# Nanobody mutations against an Immunity protein 35 domain-containing protein from Actinomycetes

Target sequence: MGAPYPADTDHLGEILSIEPGYSLPEGARVVSVGPAVRFEERFPGGWGYVIAFTAEEQAIRDYVDAETDLSGDIIEEYPVVDWTPGPVELADLDLGSISRPWRTGLAGGGSLVLERPLGRGWLVIHKGGR

Starting nanobody, numbered sequentially rather than by an antibody scheme: EVQLVESGGGLVQPGGSLRLSCAASGFFVDLYKMYWVRQAPGKGLEWVSEISAQRDTTKYADSVEGRFTISRDNAKNTLYLQMNSLRPEDTAVYYCAKSDGRRGRPVNFLASRGQGTLVTVSS

Here is the predicted structure of the unmutated complex.
């Protein structure tokens, strides 16, 4: 139906607690929380959040090892993401300002976008409609 | 919320071709390792093919190598299996499945798959 919480930093804890639960890299600083504004177009009735953060390089590598199918040691070796036709919810990020962006899926169906060199990242939380 | 719907099965003669589709909702197919598995009558599940989340690296069971091609269309959020040179032993219910998103975790294909689509290869 609609997003369960307002998309802002005041509700970050509630948003991260949406089943099955989400985390950020250890010591991450949250920069912003907003809606994943184009997600409805891909998944009618769905919703999403984009959580922008910064974190130390090693914390990001450890997070990738723990929360993805992939290795945090070789993040730089993965392809640069072609945003067209990337996930719709990411269309309104300032993608032209993200250096050598990389993305992958997380447990529970969310996704991660990282800048390279490592530092800035975006956690995308979403649920499908229907 | 995570849903996979397989389609495209049917009856086909040996040597024929079919393309199976797997429509996904609740997640993006390009962000996870995705699989095709099948279950022949009276047998257990057999891994058929997989495609990696990133480099589009594909792998196939020896029995289908060179005849089947896994692919995905990210704009349609859909996984495909192109099956060529079909043989009677390819007869099975075909399922797509999604990895759980963590490296080294066993994939529970029963919990991570759709309802399946039947492929029958018969003269």
């Amino acid at each position: 139906m609609g997003a369960p919480y307002p998309a802002d930093t005041d509700h970050l804890g509630e948003i991260l607690s949406i089943e099955p639960g989400y985390s950020l890299p250890e010591g991450a600083r949250v920069v912003s929380v907003g809606p994943a504004v184009r997600f409805e177009e891909r998944f009618p009735g769905g919703w999403g959040y984009v959580i922008a953060f910064t974190a130390e390089e090693q914390a990001i590598r450890d997070y990738v090892d723990a929360e993805t199918d992939l290795s945090g040691d070789i993040i730089e070796e993965y392809p640069v993401v072609d945003w067209t036709p990337g996930p719709v919810e990411l269309a309104d990020l300032d993608l032209g300002s993200i250096s050598r962006p990389w993305r992958t899926g997380l447990a529970g169906g969310g996704s991660l976008v990282l800048e390279r060199p490592l530092g800035r990242g975006w956690l995308v939380i979403h649920k499908g409609g229907r | 919320e995570v849903q996979l719907v397989e389609s495209g099965g049917g009856l086909v003669q040996p040597g024929g071709s079919l393309r199976l589709s797997c429509a996904a909702s609740g997640f993006f197919v390009d962000l996870y390792k995705m699989y095709w598995v099948r279950q022949a009558p009276g047998k257990g599940l057999e891994w058929v093919s997989e495609i990696s989340a990133q480099r589009d690296t594909t792998k196939y069971a020896d029995s289908v190598e060179g005849r089947f091609t896994i692919s995905r269309d990210n704009a349609k959020n859909t996984l495909y299996l192109q099956m060529n040179s079909l043989r009677p032993e390819d007869t099975a219910v075909y399922y797509c499945a999604k990895s759980d998103g963590r490296r080294g975790r066993p994939v529970n294909f029963l919990a991570s798959r759709g309802q399946g689509t039947l492929v029958t290869v018969s003269s």

All structures and binding outcomes here were computed, and none was measured.

## The CDR1 aromatic site

Binding after F28R/D100N was predicted to be weaker than that of the starting design, the first parent sequence. The binder's Phe28, in CDR1, had rested against target Phe43, Pro87, Glu89 and His126, while its Asp100, in CDR3, had only grazed target Ala107. The mutant could not be placed reliably. Losing the aromatic ring was a plausible cause, but the two mutations were not separated.

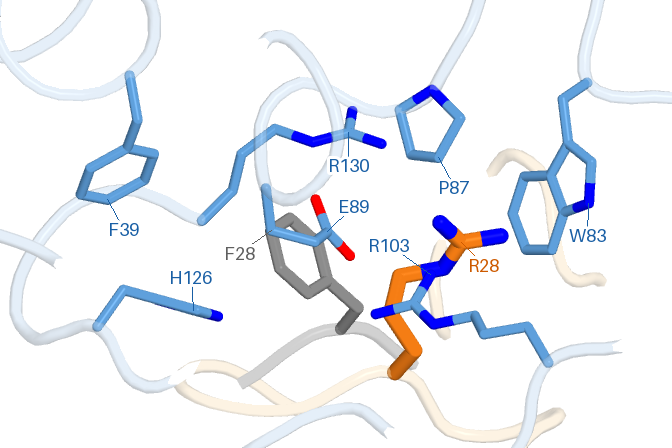
F28R near target Phe39, Pro87, Glu89 and His126, with the old side chain gray, the new one orange and target residues blue. Throughout, dashed lines are the polar contacts of just the one model drawn; the text follows the consensus of the predictions, so the two can differ.

F28Y was examined next, and it enhanced predicted binding. The ring stayed against target Phe43, Glu89 and His126, exchanged Pro87 for target Arg42 and Arg103, and gained a hydrogen bond to Glu89. Adding a polar group to an aromatic ring apparently outweighed the loss of a salt bridge between binder Asp30 and target Arg103. F28Y entered the parent sequence.

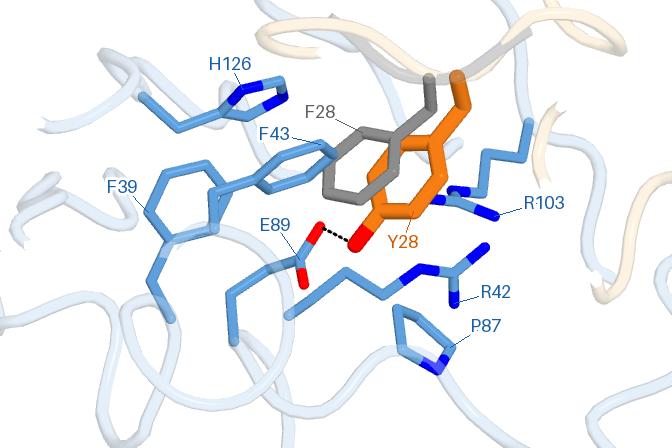
F28Y among target Arg42, Phe43, Glu89, Arg103 and His126.

## CDR3 and CDR2 around target Leu70

The R103W mutant was predicted to associate less readily than the parent sequence. The binder's Arg103, in CDR3, had formed a salt bridge with target Asp65 and a backbone hydrogen bond with Thr68, and had lain against Asp69 and Ser71. Tryptophan gave no dependable model of the complex, perhaps because its bulky ring suited this polar, acidic stretch poorly. Arginine was retained.

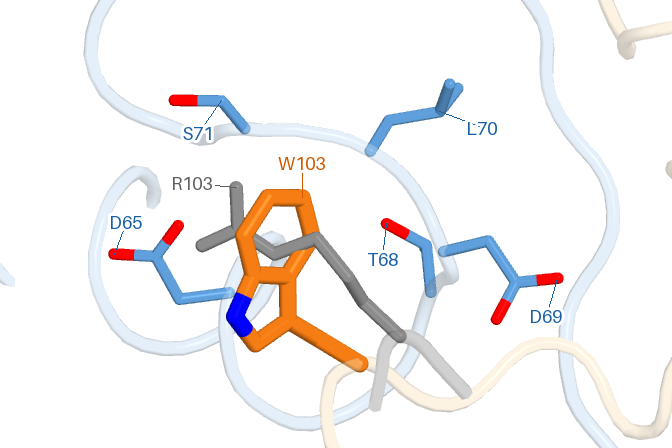
Binder R103W beside target Asp65, Thr68, Asp69, Leu70 and Ser71.

Q54N, in CDR2, was computed to be roughly neutral for binding. The shorter amide kept contact with target Leu70 and Trp102, along with hydrogen bonds to target Thr104 and the Arg103 backbone, but lost the Tyr78 contact and the bond to Trp102. Gains at binder Leu31, Lys33 and Ala53 may have offset this and the reduced packing of binder Tyr28. The mutation was not adopted.

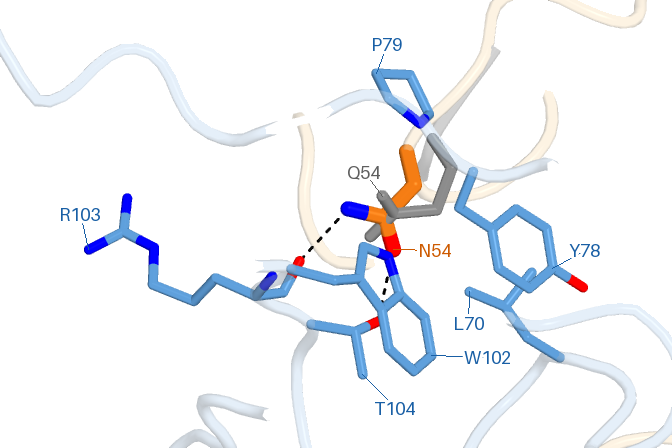
Q54N among target Leu70, Tyr78, Trp102, Arg103 and Thr104.

## CDR1 and the target's C-terminal segment

The F27P mutant behaved as a greatly improved binder in the predictions. Binder Phe27 had only brushed target Phe43, whereas proline nestled against Phe39, Phe43, His126 and Gly129. Its neighbours also gained: Gly26 formed a backbone hydrogen bond with target Arg130, and Tyr28 reached target Phe39 and Ser111 while leaving Arg42. Proline restricts the backbone, and it probably held CDR1 in a shape that matched this surface. F27P was carried forward alongside F28Y.

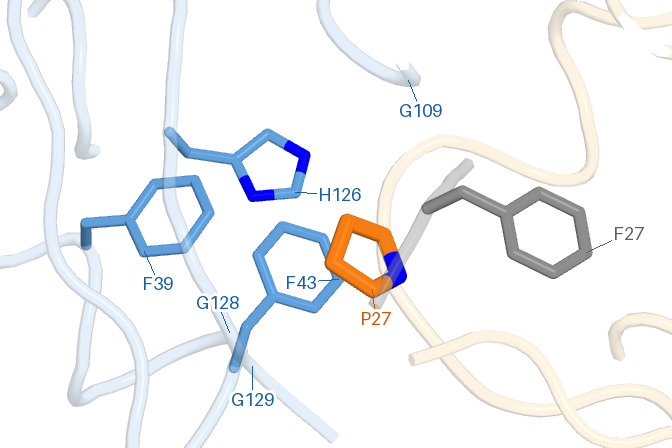
F27P near target Phe39, Phe43, His126 and Gly129.

In the G26A mutant, the modelled interaction was weakened. Alanine made only marginal contact with target Phe43, and backbone hydrogen bonds were lost between this position and target Arg130 and between binder Glu1 and target Gly129. Glycine may have allowed a turn or close approach that a methyl group hindered. Gly26 stayed.

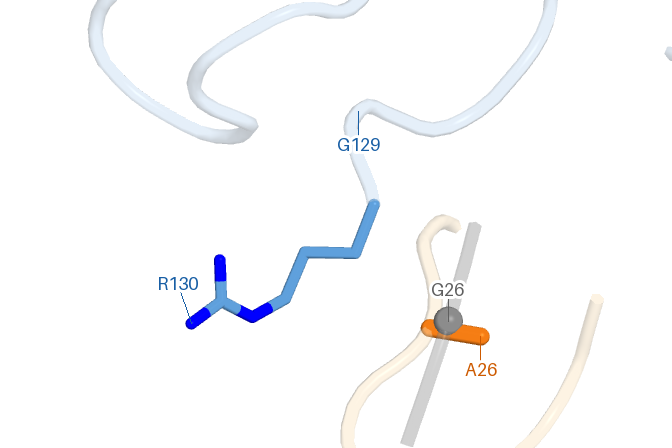
G26A beside target Gly129 and Arg130.

## CDR1 and the neighbouring loops

Predicted binding after P27F/G101K was far weaker. Phenylalanine gave up the proline's close packing, and the backbone bonds to target Gly129 and Arg130 disappeared. In CDR3, Lys101 lost glycine's backbone bond to target Thr68 but kept the one to Asp69, adding a salt bridge to Asp69, a hydrogen bond to Thr104 and packing against Thr68, Gly105 and Leu106. These gains did not rescue the pair, which was dropped with the lysine's own effect unresolved.

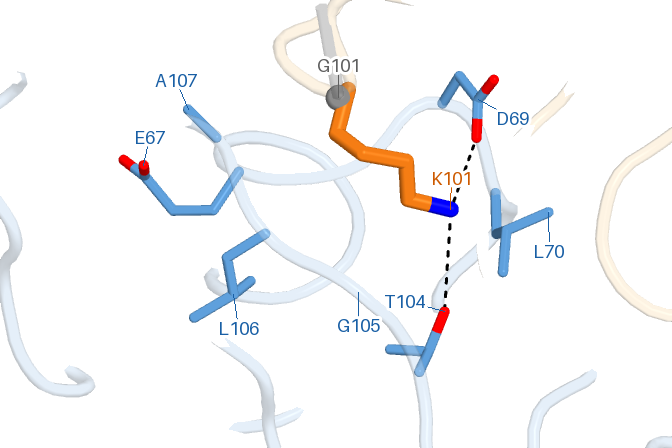
G101K among target Asp69, Thr104, Gly105 and Leu106.

When Y28F/Q54N was examined, computed binding was diminished. Without the hydroxyl, binder residue 28 lost its hydrogen bond to target Glu89, and it also left Phe39 and Phe43. Binder Asn54 touched only target Pro79, forfeiting glutamine's hydrogen bonds, and binder Arg55 lost its salt bridge to target Glu77. Both loops had suffered, so neither mutation could be blamed alone, and neither was kept.

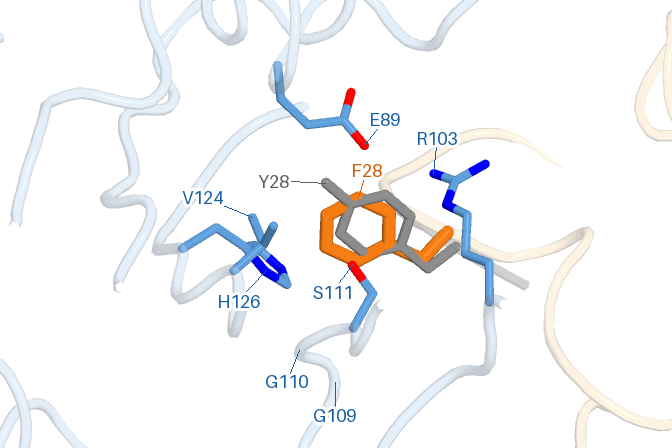
Y28F near target Glu89, Gly110, Ser111, Val124 and His126.

The L31N/R103D mutant was expected to associate far less readily than the parent sequence, and it was discarded. Binder Leu31 had lain along target Arg103, Thr104 and Gly105, with a backbone bond to the last, while binder Arg103 had paired with target Asp65. No reliable placement emerged for the mutant. Lost hydrophobic packing in CDR1, repulsion of the new aspartate by the acidic patch, or both could have been responsible.

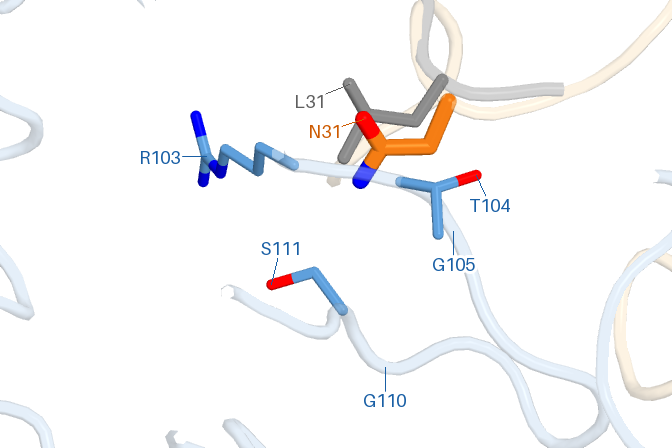
L31N, with the mutant laid onto the earlier design's pose, near target Arg103, Thr104 and Gly105.

P27E was predicted to be strongly detrimental to binding. Glutamate only skimmed target Phe43 and His126, the backbone bonds to target Gly129 and Arg130 were lost, and binder Tyr28 left target Phe39. A charged side chain had now fared poorly here, as had an aromatic one, suggesting that proline's shape mattered more than hydrophobicity alone. Pro27 remained.

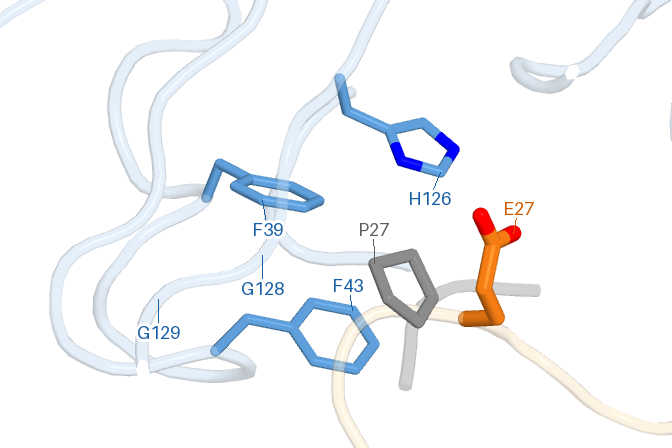
P27E beside target Phe39, Phe43, His126 and Gly129.

## The acidic patch at target Asp65 and Asp69

The K33R mutant behaved, in the predictions, about like the parent sequence. Lys33, in the binder's CDR1, had made a backbone hydrogen bond with target Asp69, and arginine formed a salt bridge to the same residue, while binder Tyr28 lost contact with target Phe43. Either basic residue seemed acceptable, and lysine was kept.

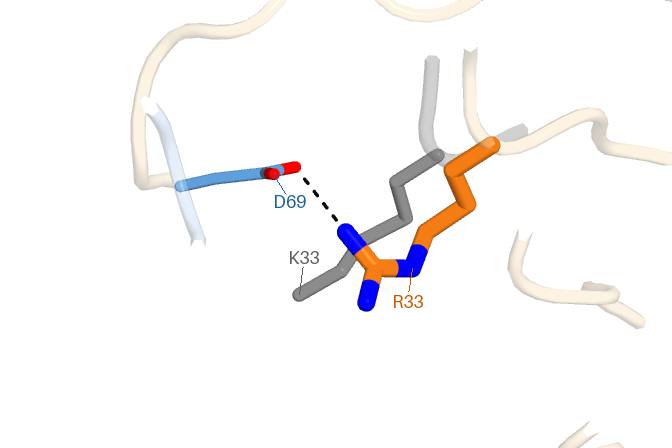
K33R beside target Asp69.

In the R103H mutant, the predicted interaction was essentially preserved. Histidine gave up the salt bridge to target Asp65 but hydrogen-bonded to the backbone of Asp65 and Thr68 and still touched Asp69. Binder Tyr28 lost target Ser111 and Val124. Set beside the tryptophan result, this suggested that a well-fitting hydrogen-bond donor mattered more than a full positive charge. The parent sequence was unchanged.

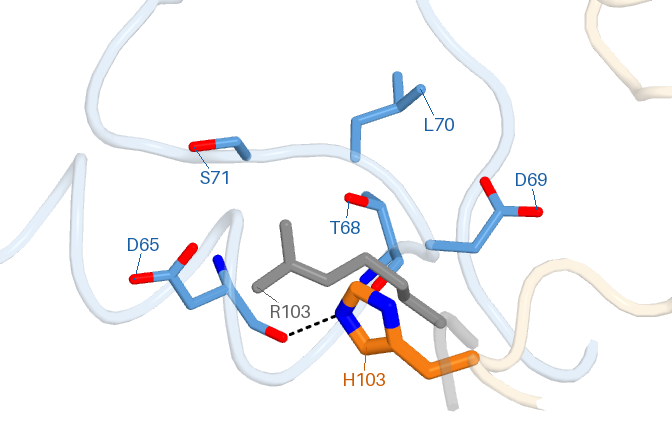
Binder R103H near target Asp65, Thr68, Asp69, Leu70 and Ser71.

## Around the target's glycine-rich loop

Binding after Y28F/R102Y was predicted to be stronger. Binder Phe28 stayed against target Glu89, Ser111, Val124 and His126, but lost the Glu89 hydrogen bond and contact with Phe39, Phe43 and Gly110. In CDR3, Tyr102 surrendered arginine's salt bridge to target Glu67 and its bond to the Ala66 backbone, and lay across Gly108 as well as Ala107. Binder Gly26 lost its bond to target Arg130, and binder Arg103 traded its salt bridge with target Asp65 for a bond to that residue's backbone.

A flat ring may have suited the small residues of this loop, but the contact changes, mostly losses, did not readily explain the gain, and neither mutation was tested alone on this parent sequence. Both were carried forward.

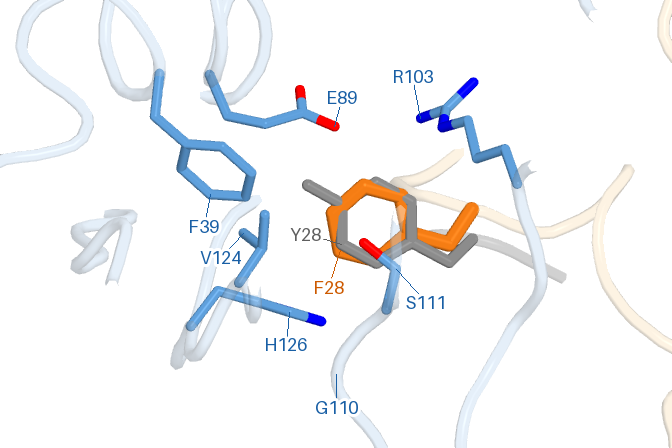
Y28F among target Phe39, Glu89, Ser111, Val124 and His126.

P27F was then examined alone, and it greatly diminished predicted binding. Proline's packing against target Phe39, Phe43 and His126 shrank to a glancing contact with Phe43. Binder Phe28 moved from target Ser111 toward Arg42 and Phe43, and binder Asp100 and Tyr102 both lost hold of target Gly108. The proline thus appeared to influence the seating of CDR3 too, and it was retained.

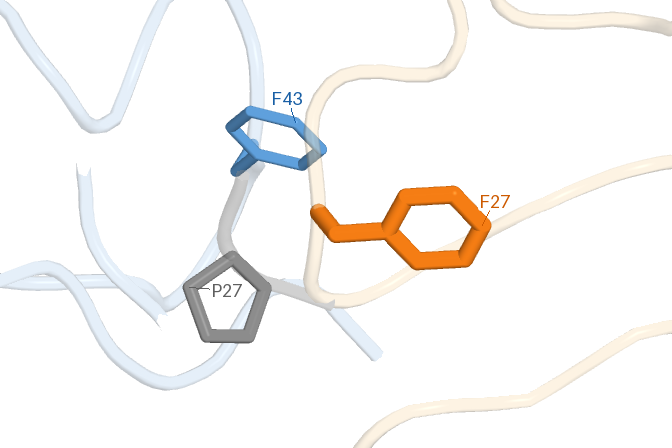
P27F beside target Phe43, with the old binder laid onto the new pose.

The Y32N mutant was modelled as associating far less readily than the parent sequence. Tyr32, in the binder's CDR1, had covered target Gly105 and Leu106 and hydrogen-bonded to the backbone of Leu106 and Gly110. Asparagine scarcely reached Gly105 and Leu106, presumably being too short to replace either ring or hydroxyl. New polar contacts elsewhere did not compensate, and the mutation was dropped.

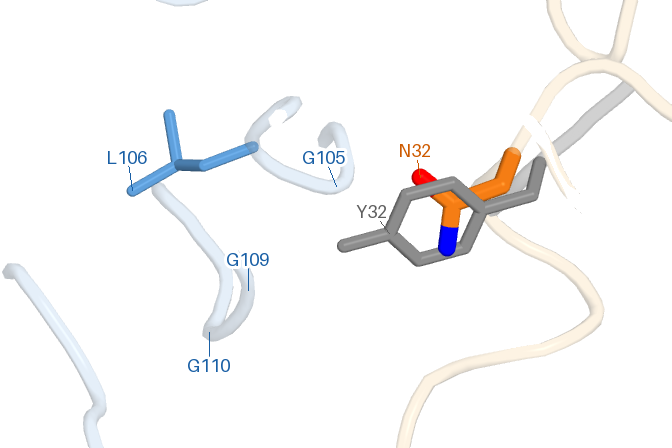
Y32N near target Gly105, Leu106, Gly109 and Gly110.

## CDR2 and the edge of CDR1

P27F/Q54N was computed to be highly detrimental to binding. Binder Phe27 found no lasting contact, and CDR3 again lost target Gly108. Binder Asn54 packed against and hydrogen-bonded to target Trp102 and Thr104, but left Leu70, Tyr78 and the target's Arg103 backbone. P27F alone had already caused a large predicted loss on this parent sequence, so it probably sufficed to explain the result. Neither mutation was kept.

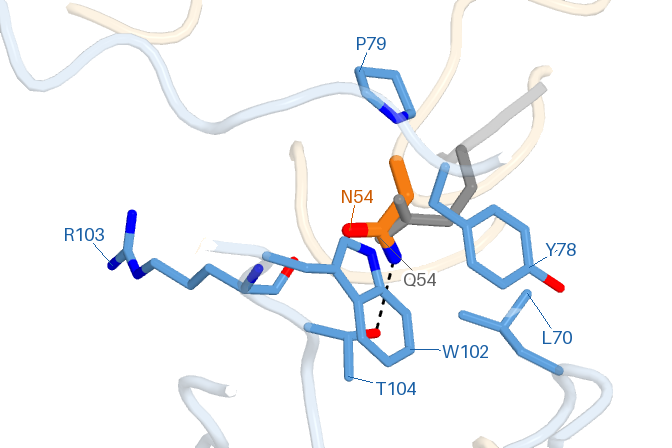
Q54N beside target Leu70, Tyr78, Trp102 and Thr104.

The Q54L mutant behaved as a severely compromised binder in the predictions. Binder Gln54 had fitted among target Leu70, Tyr78 and Trp102, hydrogen-bonding to Trp102 and the target's Arg103 backbone. With leucine, no trustworthy arrangement of the complex was found. Since asparagine alone had been tolerated earlier, the site probably needed a hydrogen-bonding group despite its hydrophobic lining. Glutamine stayed.

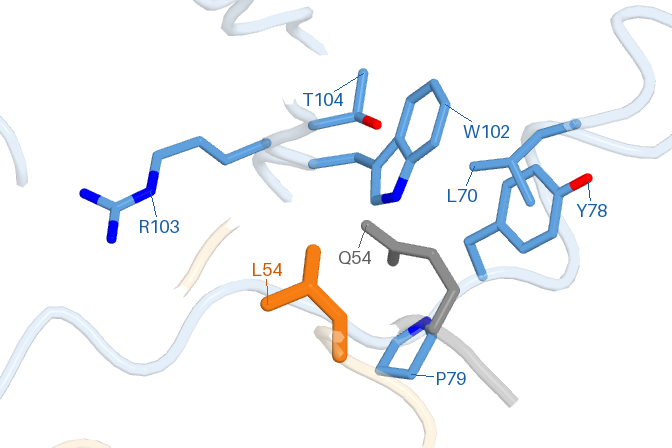
Q54L among target Leu70, Tyr78, Trp102 and Arg103.

In the G26Q/R55V mutant, the predicted interaction was greatly weakened. In CDR2, valine lost arginine's salt bridge to target Glu77 and its packing against Tyr78, and hardly reached Pro79. In CDR1, Gln26 met target Lys127 and Gly128, while binder Phe28 came away from target Glu89, Ser111 and His126. Either disruption could have contributed, and the pair was set aside.

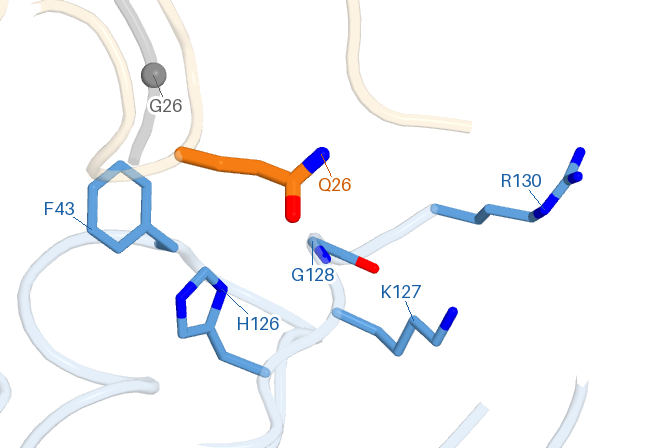
G26Q near target Phe43, His126, Lys127, Gly128 and Arg130.

## The whole interface

The best design carried F27P/R102Y, with position 28 back at phenylalanine, and was predicted to bind far better than the start, with a confidently modelled interface.

Final sequence: EVQLVESGGGLVQPGGSLRLSCAASGPFVDLYKMYWVRQAPGKGLEWVSEISAQRDTTKYADSVEGRFTISRDNAKNTLYLQMNSLRPEDTAVYYCAKSDGYRGRPVNFLASRGQGTLVTVSS

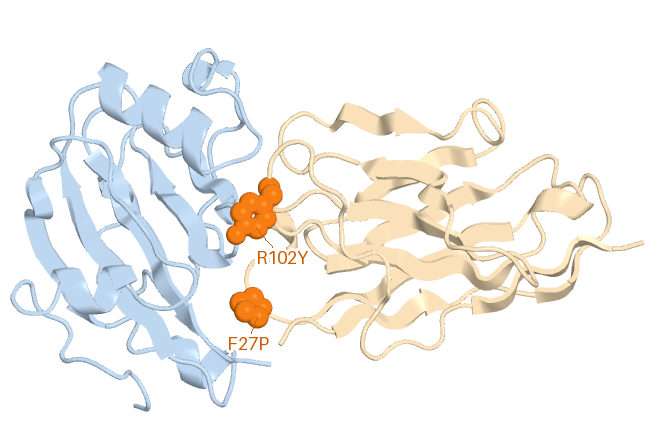
The final complex, with the target pale blue, the binder pale orange and the F27P and R102Y side chains as orange spheres.

In the binder's CDR1, the predictions favored proline at 27 against target Phe39, Phe43 and His126, preceded by glycine and followed by an aromatic ring near target Glu89. Tyrosine at 28 did better in the one direct comparison, although the best design paired Phe28 with Tyr102, which lay over target Ala107 and Gly108. Binder Tyr32 was favored for both packing and bonds to the target backbone, with Leu31 lying alongside.

In CDR2, the predictions favored an amide at 54, with glutamine the steadier choice, and the best design kept Arg55 opposite target Glu77. In CDR3, arginine or histidine at 103 suited the target's acidic patch. The single mutations they disfavored were alanine at 26, phenylalanine or glutamate at 27, asparagine at 32, leucine at 54 and tryptophan at 103. Arginine at 28, asparagine at 31, valine at 55 and aspartate at 103 also warranted caution, though each was seen only alongside a second mutation.